# Editing an antibody Fv against a YgjP-like metallopeptidase domain-containing protein

The target, a YgjP-like protein from candidate-phyla bacteria: MGFKENKEKALALITSRIAYFNKIYKYKYKKFAIKKQKTIWGSCSKKGNLNFNYKLIFLPTELLDYVIVHELCHLKEFNHSKKYWDLVEKAIPNYKILRKQARRFVIKSH

The starting Fv: VH: DVKLVESGGGLVKLGGSLKLSCAASGFDFEYYIMSWVRQTPEKRLELVATIFGPSSDTYHPDTMKGRFTISRDNAKNTLYLQMSSLKSEDTALYYCARVGPGYSLEFDYWGQGTTLTVSS VL: DVVMTQTPLSLPVSLGDPASISCRSSQSLLYTNGNTLLHWYLQKPGQSPKLLIYKASTRASGVPDKFSGSGSGTDFTLKISRVEAEDQGVYFCSQSLTVPRTFGGGTKLEIK

This is the structural model for those sequences.
Amino acid sequence: MGFKENKEKALALITSRIAYFNKIYKYKYKKFAIKKQKTIWGSCSKKGNLNFNYKLIFLPTELLDYVIVHELCHLKEFNHSKKYWDLVEKAIPNYKILRKQARRFVIKSH
Amino acid sequence: DVKLVESGGGLVKLGGSLKLSCAASGFDFEYYIMSWVRQTPEKRLELVATIFGPSSDTYHPDTMKGRFTISRDNAKNTLYLQMSSLKSEDTALYYCARVGPGYSLEFDYWGQGTTLTVSS
Amino acid sequence: DVVMTQTPLSLPVSLGDPASISCRSSQSLLYTNGNTLLHWYLQKPGQSPKLLIYKASTRASGVPDKFSGSGSGTDFTLKISRVEAEDQGVYFCSQSLTVPRTFGGGTKLEIK
Repeated sequence: MGFKENKEKALALITSRIAYFNKIYKYKYKKFAIKKQKTIWGSCSKKGNLNFNYKLIFLPTELLDYVIVHELCHLKEFNHSKKYWDLVEKAIPNYKILRKQARRFVIKSH
Repeated sequence: DVKLVESGGGLVKLGGSLKLSCAASGFDFEYYIMSWVRQTPEKRLELVATIFGPSSDTYHPDTMKGRFTISRDNAKNTLYLQMSSLKSEDTALYYCARVGPGYSLEFDYWGQGTTLTVSS
Repeated sequence: DVVMTQTPLSLPVSLGDPASISCRSSQSLLYTNGNTLLHWYLQKPGQSPKLLIYKASTRASGVPDKFSGSGSGTDFTLKISRVEAEDQGVYFCSQSLTVPRTFGGGTKLEIK
């Protein structure tokens, strides 16, 4: 199953989870897109453009949620400061474990 | 309270055009996946179109493609369906439906529907 | 598209009796997170559809426990333990695993 067949499932799941977490955060973003990339799970530009790898749908759901929250919080704090991680912790109290797990998936999916 | 109210249905000639509206309230409309689902006179349900969150990406089944366009105005909390080149088989009750925010992607709320009748 | 097949199409039931409705999908509805993406809707006479059961067996908010869903893979069942007049209507199964979402043909439940 390739990118085209999984793009719409990824779009549906990621849209649904952004809606869920934005009950907590209420952040505005310009748009998000589903990408076919080998090395990154997600990104957030300074203009508020979010990108998510379609392969997120194959991760354990905790990691999918972590990546979504990781990029949403960049709408408020662009750098990975203490302030940024305090925001992540609001929705993902165990983010330290999930951060280590997500880093391994990004490295090995290369 | 989540509320979805459809409007704009009516009697239209073959080949004609019509635009349906769905007014949404009681939730943060712009973050939800929204769909149009129609019910034929035989009572069968079928998906007409889906629009995803703020990205405004859309899906239309092949049978609807080119004739129907889903859109949304997030500032007005309103979903639209623009229909053109109408055929007799488009006669149906058209529902606005919201997709739930979880992983199961069910339709958790439906409007009351608005009727389209296509006459020869 | 995933085909959803419901049986029976018409289900006359005596008041107070149990009822059982079958739904079969053309492919497995199991998703990688362990959830089964099969849902049931009830459309009462003159009303729009309302969510009854989601994820095969989870009751929606406000749905009484006389309604139960079961099944996995491709074969699913909705059971009503004691049918009341207010349970009359058309029951639809639906899948959300693949795009587009598809629906069964419906089962009309009537008190005879």

The site centred on the target helix running from Glu8 to Lys23, where Leu11, Ala12 and Leu13 formed a nonpolar patch beside Ser16 and Arg17. It was flanked by the Tyr27–Lys31 loop and the Ile57–Thr61 segment. Binder residues are marked HC (heavy chain) or LC (light chain), and unmarked residues belong to the target. Numbering is sequential along each chain.

All structures and binding effects were computed predictions, not measurements. Each design was built on and compared with the baseline, the best design up to that point.

## Design 1: HC Y103H/L105F

HC Tyr103 lay against target Leu13, Arg17 and Thr61 and hydrogen-bonded to Arg17 and Asp65, while HC Leu105 covered Ala12 and Leu13. Carrying both CDR-H3 edits, the predicted complex appeared far less stable than the baseline. No reliable pose emerged. Histidine's shorter reach or phenylalanine's bulk may have disturbed the fit.

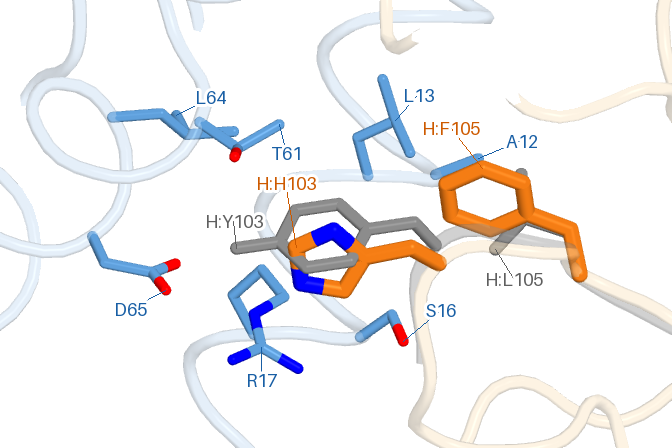
HC Y103H/L105F overlaid on the earlier pose, with old side chains gray, new ones orange and target residues, including Ala12, Leu13, Arg17 and Asp65, blue. Each close-up shows one of several predicted models, with close polar atoms joined by dashes; the text follows the consensus of the predictions, so the two can differ.

## Design 2: HC Y32K and LC L97F

HC Tyr32 grazed target Lys23, and the LC Leu97 backbone hydrogen-bonded to Lys9. Predicted affinity after these edits turned out lower. The placement was uncertain, though a new lysine near Lys23 could have been repelled.

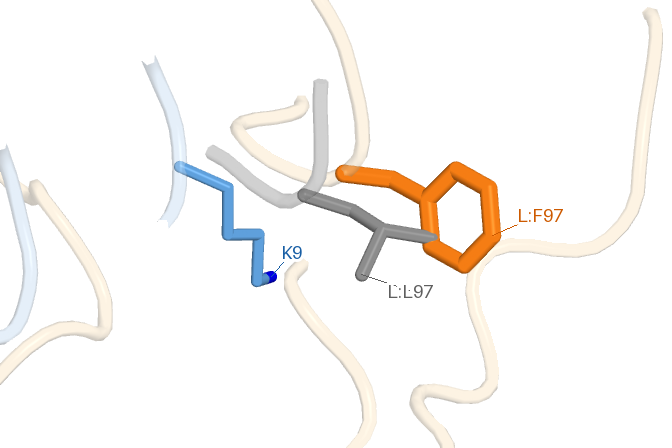
LC L97F beside target Lys9, overlaid on the earlier pose.

## Design 3: HC Y59K/Y103D and LC L97F

HC Tyr59 brushed target Glu8, HC Tyr103 bridged Arg17 and Asp65, and LC Leu97 held Lys9 through its backbone. As modelled, the edited binder badly underperformed the baseline and had no dependable pose. Aspartate may have given up ring packing while bringing like charge toward Asp65, but its effect was not isolated.

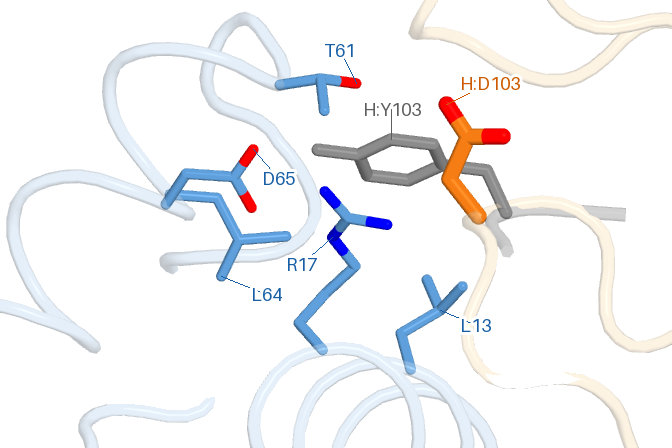
HC Y103D among target Leu13, Arg17, Thr61 and Asp65.

## Design 4: HC G53N/L105K

HC Gly53 just reached target Thr15, and HC Leu105 rested on Ala12 and Leu13. The affinity prediction was a steep decline from the baseline. The new contacts could not be trusted, but burying a lysine on that nonpolar patch would plausibly be costly.

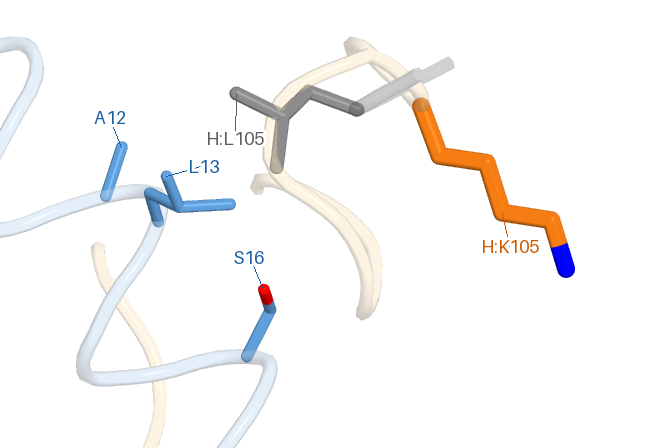
HC L105K with target Ala12, Leu13 and Ser16.

## Design 5: HC Y32H/Y59W

HC Tyr32 and HC Tyr59 made only glancing contact with target Lys23 and Glu8, respectively. Were the binder to take on these two rings, the expected result would be weaker binding. No clear pose resulted, and such light original contacts did not explain the loss.

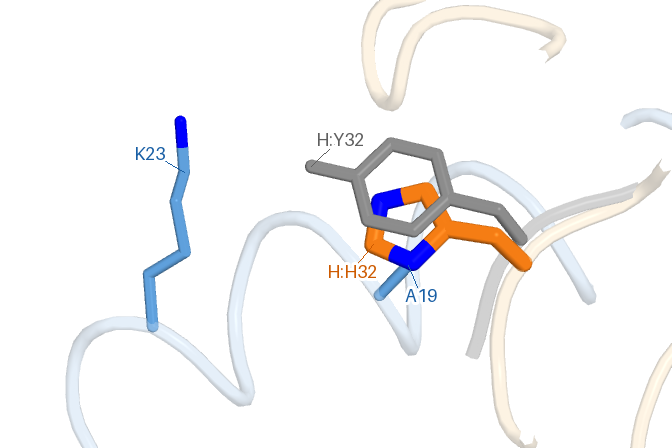
HC Y32H near target Ala19 and Lys23.

## Design 6: HC Y31F/F52W

HC Tyr31 sat against target Ala19 and Tyr29 and hydrogen-bonded to the Tyr27 backbone, while HC Phe52 covered Leu11 and Ala12. With both edits, the modelled complex looked much less stable than the baseline, and its geometry was unresolved. The missing hydroxyl or an oversized indole against the helix could have been responsible.

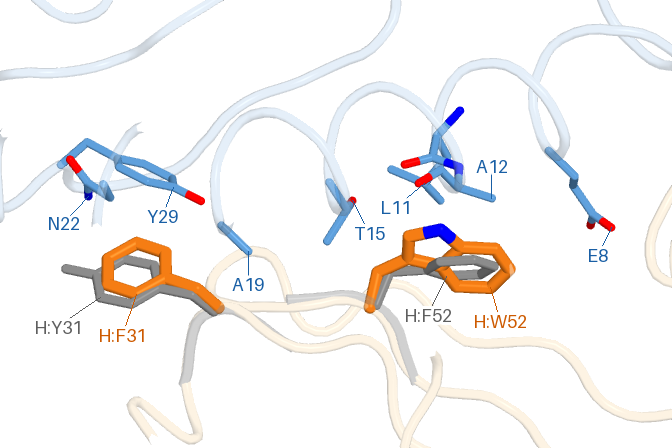
HC Y31F/F52W overlaid on the earlier pose, with target Leu11, Ala12, Ala19 and Tyr29.

## Design 7: HC P54I/G102T and LC Y31S

HC Pro54 leaned on target Tyr29, and the HC Gly102 backbone hydrogen-bonded to Ser16. LC Tyr31 lay over Lys9 and Leu13 and bonded to the Ile57 backbone. Computed affinity came out far lower, without a credible pose. Altering backbone preferences in two loops while removing an aromatic ring offered several possible causes.

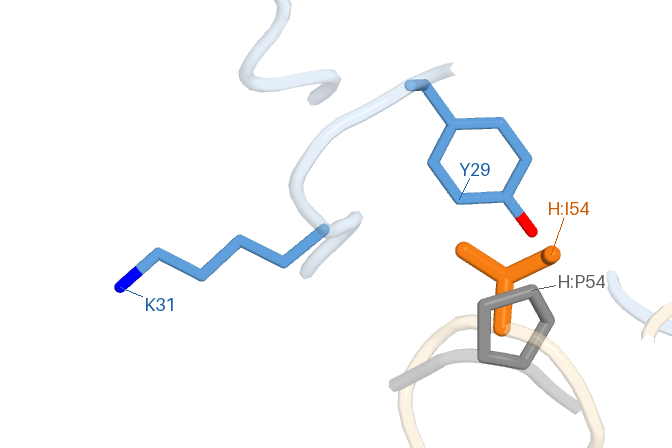
HC P54I overlaid on the earlier pose, near target Tyr29 and Lys31.

## Design 8: HC Y31D/Y103G

HC Tyr31 engaged target Ala19, Tyr27 and Tyr29, and HC Tyr103 engaged Leu13, Arg17, Thr61 and Asp65. Without these tyrosines, the binder was predicted to underperform the baseline. It could not be placed reliably, though lost packing on both flanks was a reasonable explanation.

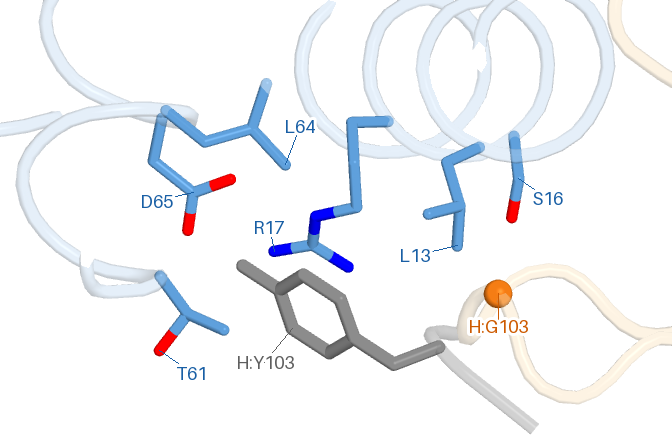
HC Y103G overlaid on the earlier pose, with target Leu13, Arg17, Thr61 and Asp65.

## Design 9: LC Y31W/P100N

LC Tyr31 touched target Lys9, Leu13 and the Ile57 backbone, whereas LC Pro100 in CDR-L3 had no persistent target contact. The affinity prediction was an improvement, and this design became the baseline.

LC Trp31 packed against Lys9 and Ile57, and LC Asn100 stayed off the target. Elsewhere, HC Tyr103 added packing on Asp65, HC Tyr31 lost its bond to Tyr27, and HC Lys65 approached the like-charged Lys4. The gain could have come from altered CDR-L1 packing or from freeing the CDR-L3 backbone.

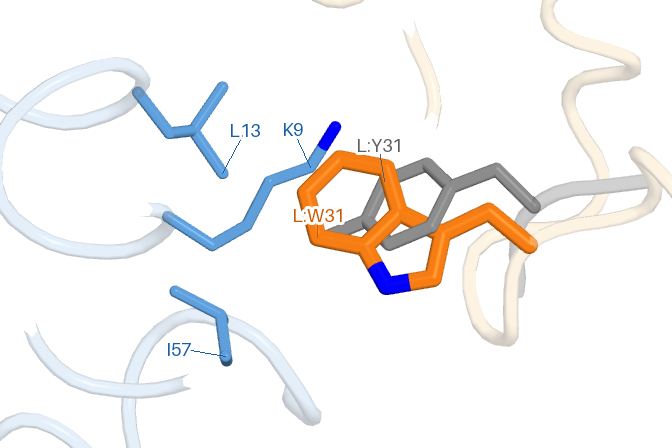
LC Y31W with target Lys9, Leu13 and Ile57.

## Design 10: LC W31Y/T32L/T58K

LC Trp31 rested on target Lys9 and Ile57, LC Thr32 skimmed Ile57 and Phe58, and LC Thr58 made no lasting contact. Taking on these edits was expected to weaken binding, so the baseline stood.

LC Tyr31 touched only Lys9, while LC Leu32 reached Phe58. HC Asp28 gained a salt bridge to Lys26, HC Tyr31 recovered its Tyr27 bond, and the like-charge pairing disappeared. These mostly favorable-looking changes explained the decline poorly.

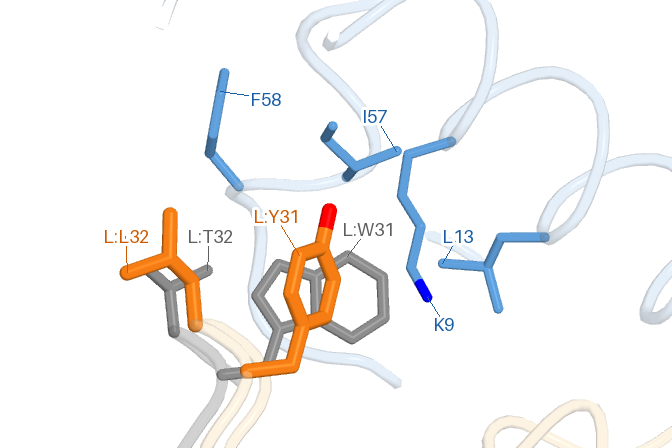
LC W31Y/T32L with target Lys9, Leu13, Ile57 and Phe58.

## Design 11: HC Y31W/G53I

HC Tyr31 contacted target Ala19 and Tyr29, and HC Gly53 lay at the edge of Thr15. Carrying the two larger residues, the predicted complex appeared far less stable than the baseline. With no trustworthy pose, crowding between the target's helix and loop remained a guess.

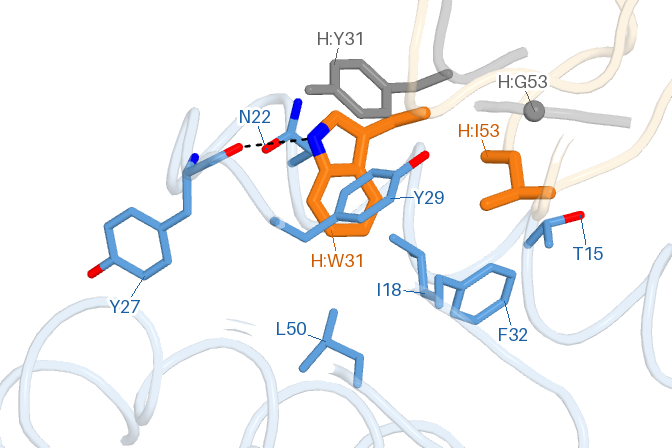
HC Y31W/G53I near target Thr15, Ile18, Tyr27 and Tyr29.

## Design 12: HC Y103P and LC T32L/R101Y

HC Tyr103 packed against target Leu13, Arg17, Thr61 and Asp65, hydrogen-bonding to both charged residues. LC Thr32 grazed Ile57 and Phe58, and LC Arg101 had no steady partner on the target. Predicted affinity turned out higher, and all three edits were carried forward.

HC Pro103 kept only the packing on Arg17 and Thr61, LC Leu32 settled on Phe58, and LC Tyr101 stayed clear. HC Pro54 and HC Ser55 gained packing on Lys30 and Lys31, respectively, while LC Asn33 left Thr61. Proline may have stiffened CDR-H3 as histidine, aspartate and glycine could not, and leucine suits an aromatic neighbor, but no edit could be credited alone.

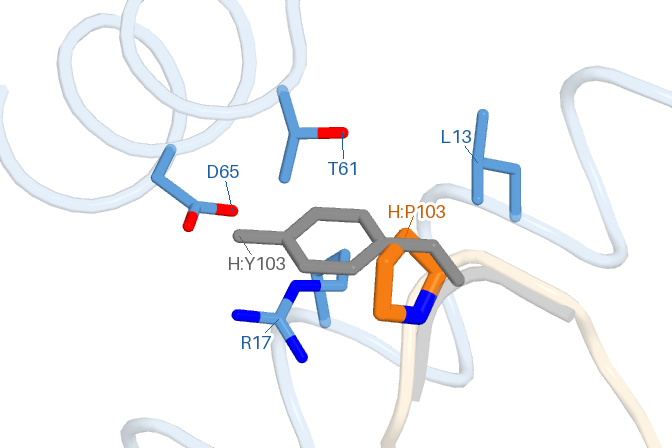
HC Y103P with target Leu13, Arg17, Thr61 and Asp65.

## Design 13: LC W31Y/N100P

LC Trp31 now lay against target Lys9, Ile57 and Phe58 and bonded to the Ile57 backbone, while LC Asn100 had no regular contact. With both starting residues restored, the modelled binder fell far short of the baseline and lacked a reliable pose. Either tyrosine suited this arrangement poorly or proline constrained CDR-L3 unfavorably, or perhaps both.

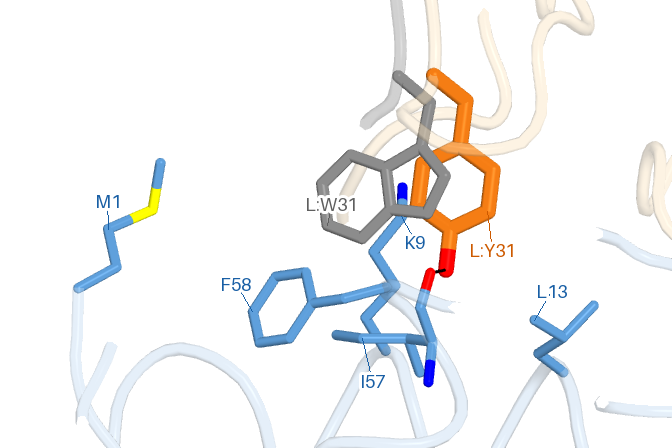
LC W31Y near target Lys9, Leu13, Ile57 and Phe58.

## Design 14: HC I33P/S55F

HC Ile33 covered target Ala12 and Thr15. HC Ser55 made a backbone-to-backbone hydrogen bond with Lys30 and touched Lys31. The affinity prediction was a large decline, with the pose undetermined. Proline may have distorted CDR-H1, or phenylalanine may have obstructed the backbone pairing.

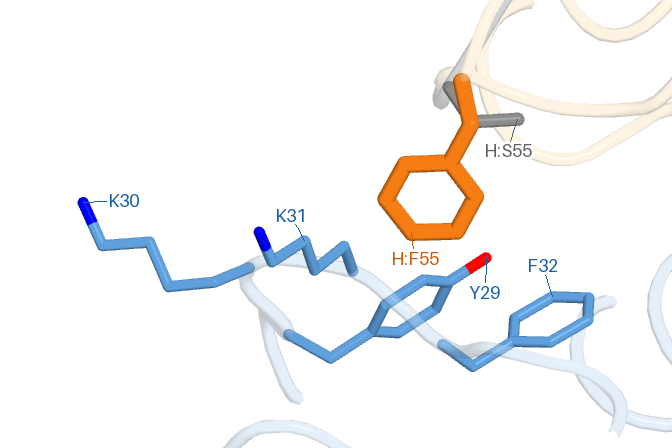
HC S55F beside target Tyr29, Lys30, Lys31 and Phe32.

## Design 15: HC S55T/G102L

HC Ser55 lay along target Lys30 and Lys31, and the HC Gly102 backbone bonded to Ser16. Were the binder to adopt both edits, a severe loss of binding would be expected.

HC Leu102 kept the Ser16 bond. HC Thr55, however, traded the serine's contacts for Phe32, and HC Pro54 lost Lys30. This suggested that CDR-H2 had slipped along the target loop, although replacing the glycine could also have strained CDR-H3.

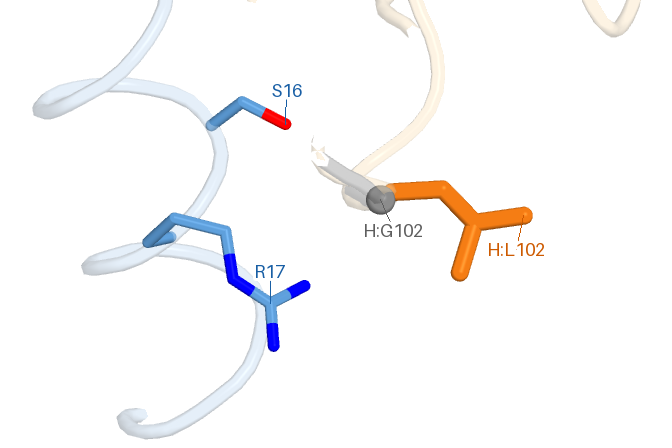
HC G102L with target Ser16 and Arg17.

## Design 16: LC W31Q/T58K

LC Trp31 contacted target Lys9, Ile57 and Phe58, including the Ile57 backbone bond, while LC Thr58 in CDR-L2 sat outside the interface. Carrying these edits, the predicted complex appeared more stable, and it became the baseline.

Neither new residue held a steady target contact, so the contacts did not explain the gain. The tryptophan's packing was evidently dispensable in this setting.

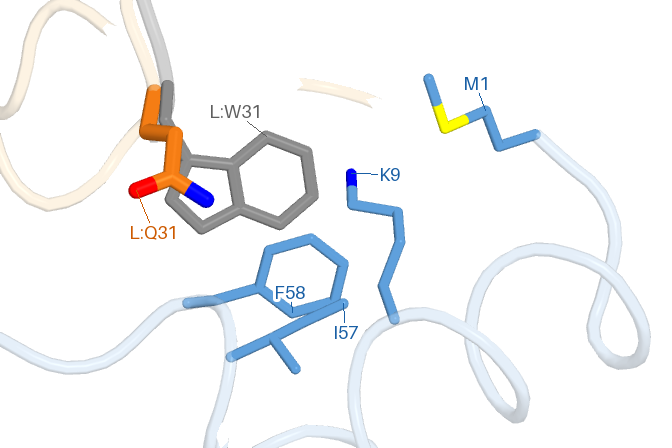
LC W31Q with target Lys9, Ile57 and Phe58.

## Design 17: HC I33K and LC L32W

HC Ile33 rested on target Ala12 and Thr15, and LC Leu32 on Phe58. Computed affinity after these edits was far lower, and they were dropped. No convincing pose formed. A charge against the helix face or excess bulk at Phe58 could each have contributed.

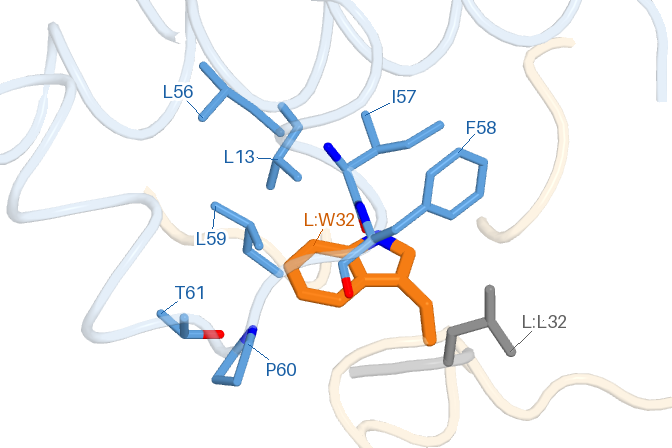
LC L32W overlaid on the earlier pose, near target Ile57, Phe58 and Thr61.

## The resulting Fv

Design 16 was the best overall and was predicted to bind far better than the start. It carried HC Y103P and LC Y31Q/T32L/T58K/P100N/R101Y.

Its sequence: VH: DVKLVESGGGLVKLGGSLKLSCAASGFDFEYYIMSWVRQTPEKRLELVATIFGPSSDTYHPDTMKGRFTISRDNAKNTLYLQMSSLKSEDTALYYCARVGPGPSLEFDYWGQGTTLTVSS VL: DVVMTQTPLSLPVSLGDPASISCRSSQSLLQLNGNTLLHWYLQKPGQSPKLLIYKASKRASGVPDKFSGSGSGTDFTLKISRVEAEDQGVYFCSQSLTVNYTFGGGTKLEIK

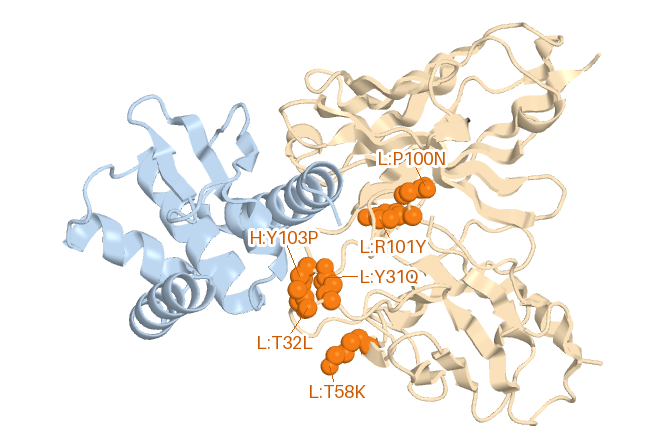
The whole final complex, with the target pale blue, the binder pale orange and side chains that differ from the start as orange spheres.

## What this target wants

The predictions favored nonpolar cover for the target helix, with HC Ile33, HC Phe52 and HC Leu105 over Leu11, Ala12, Leu13 and Thr15. Beside them, the backbone of HC Gly100–Pro101–Gly102 hydrogen-bonded to Ser16 and Arg17, and HC Pro103 packed against Arg17 and Thr61. Tyrosine's hydrogen bonds at that position were not essential.

On one flank, the models favored rings against Tyr29, from HC Tyr31 and HC Pro54, and a small HC Ser55 pairing its backbone with Lys30. On the other, they favored the medium-sized aliphatic LC Leu32 on Phe58, with polar LC Asn35 bonding to Thr61. HC Tyr59 and LC Val99 covered Glu8.

The predictions argued against lysine on the nonpolar patch, added bulk in CDR-H2 or at HC Gly102, and histidine, aspartate or glycine at HC position 103, although each was tested only alongside other edits. Every predicted gain also included an LC edit with no steady target contact, so positions outside the interface deserve attention too.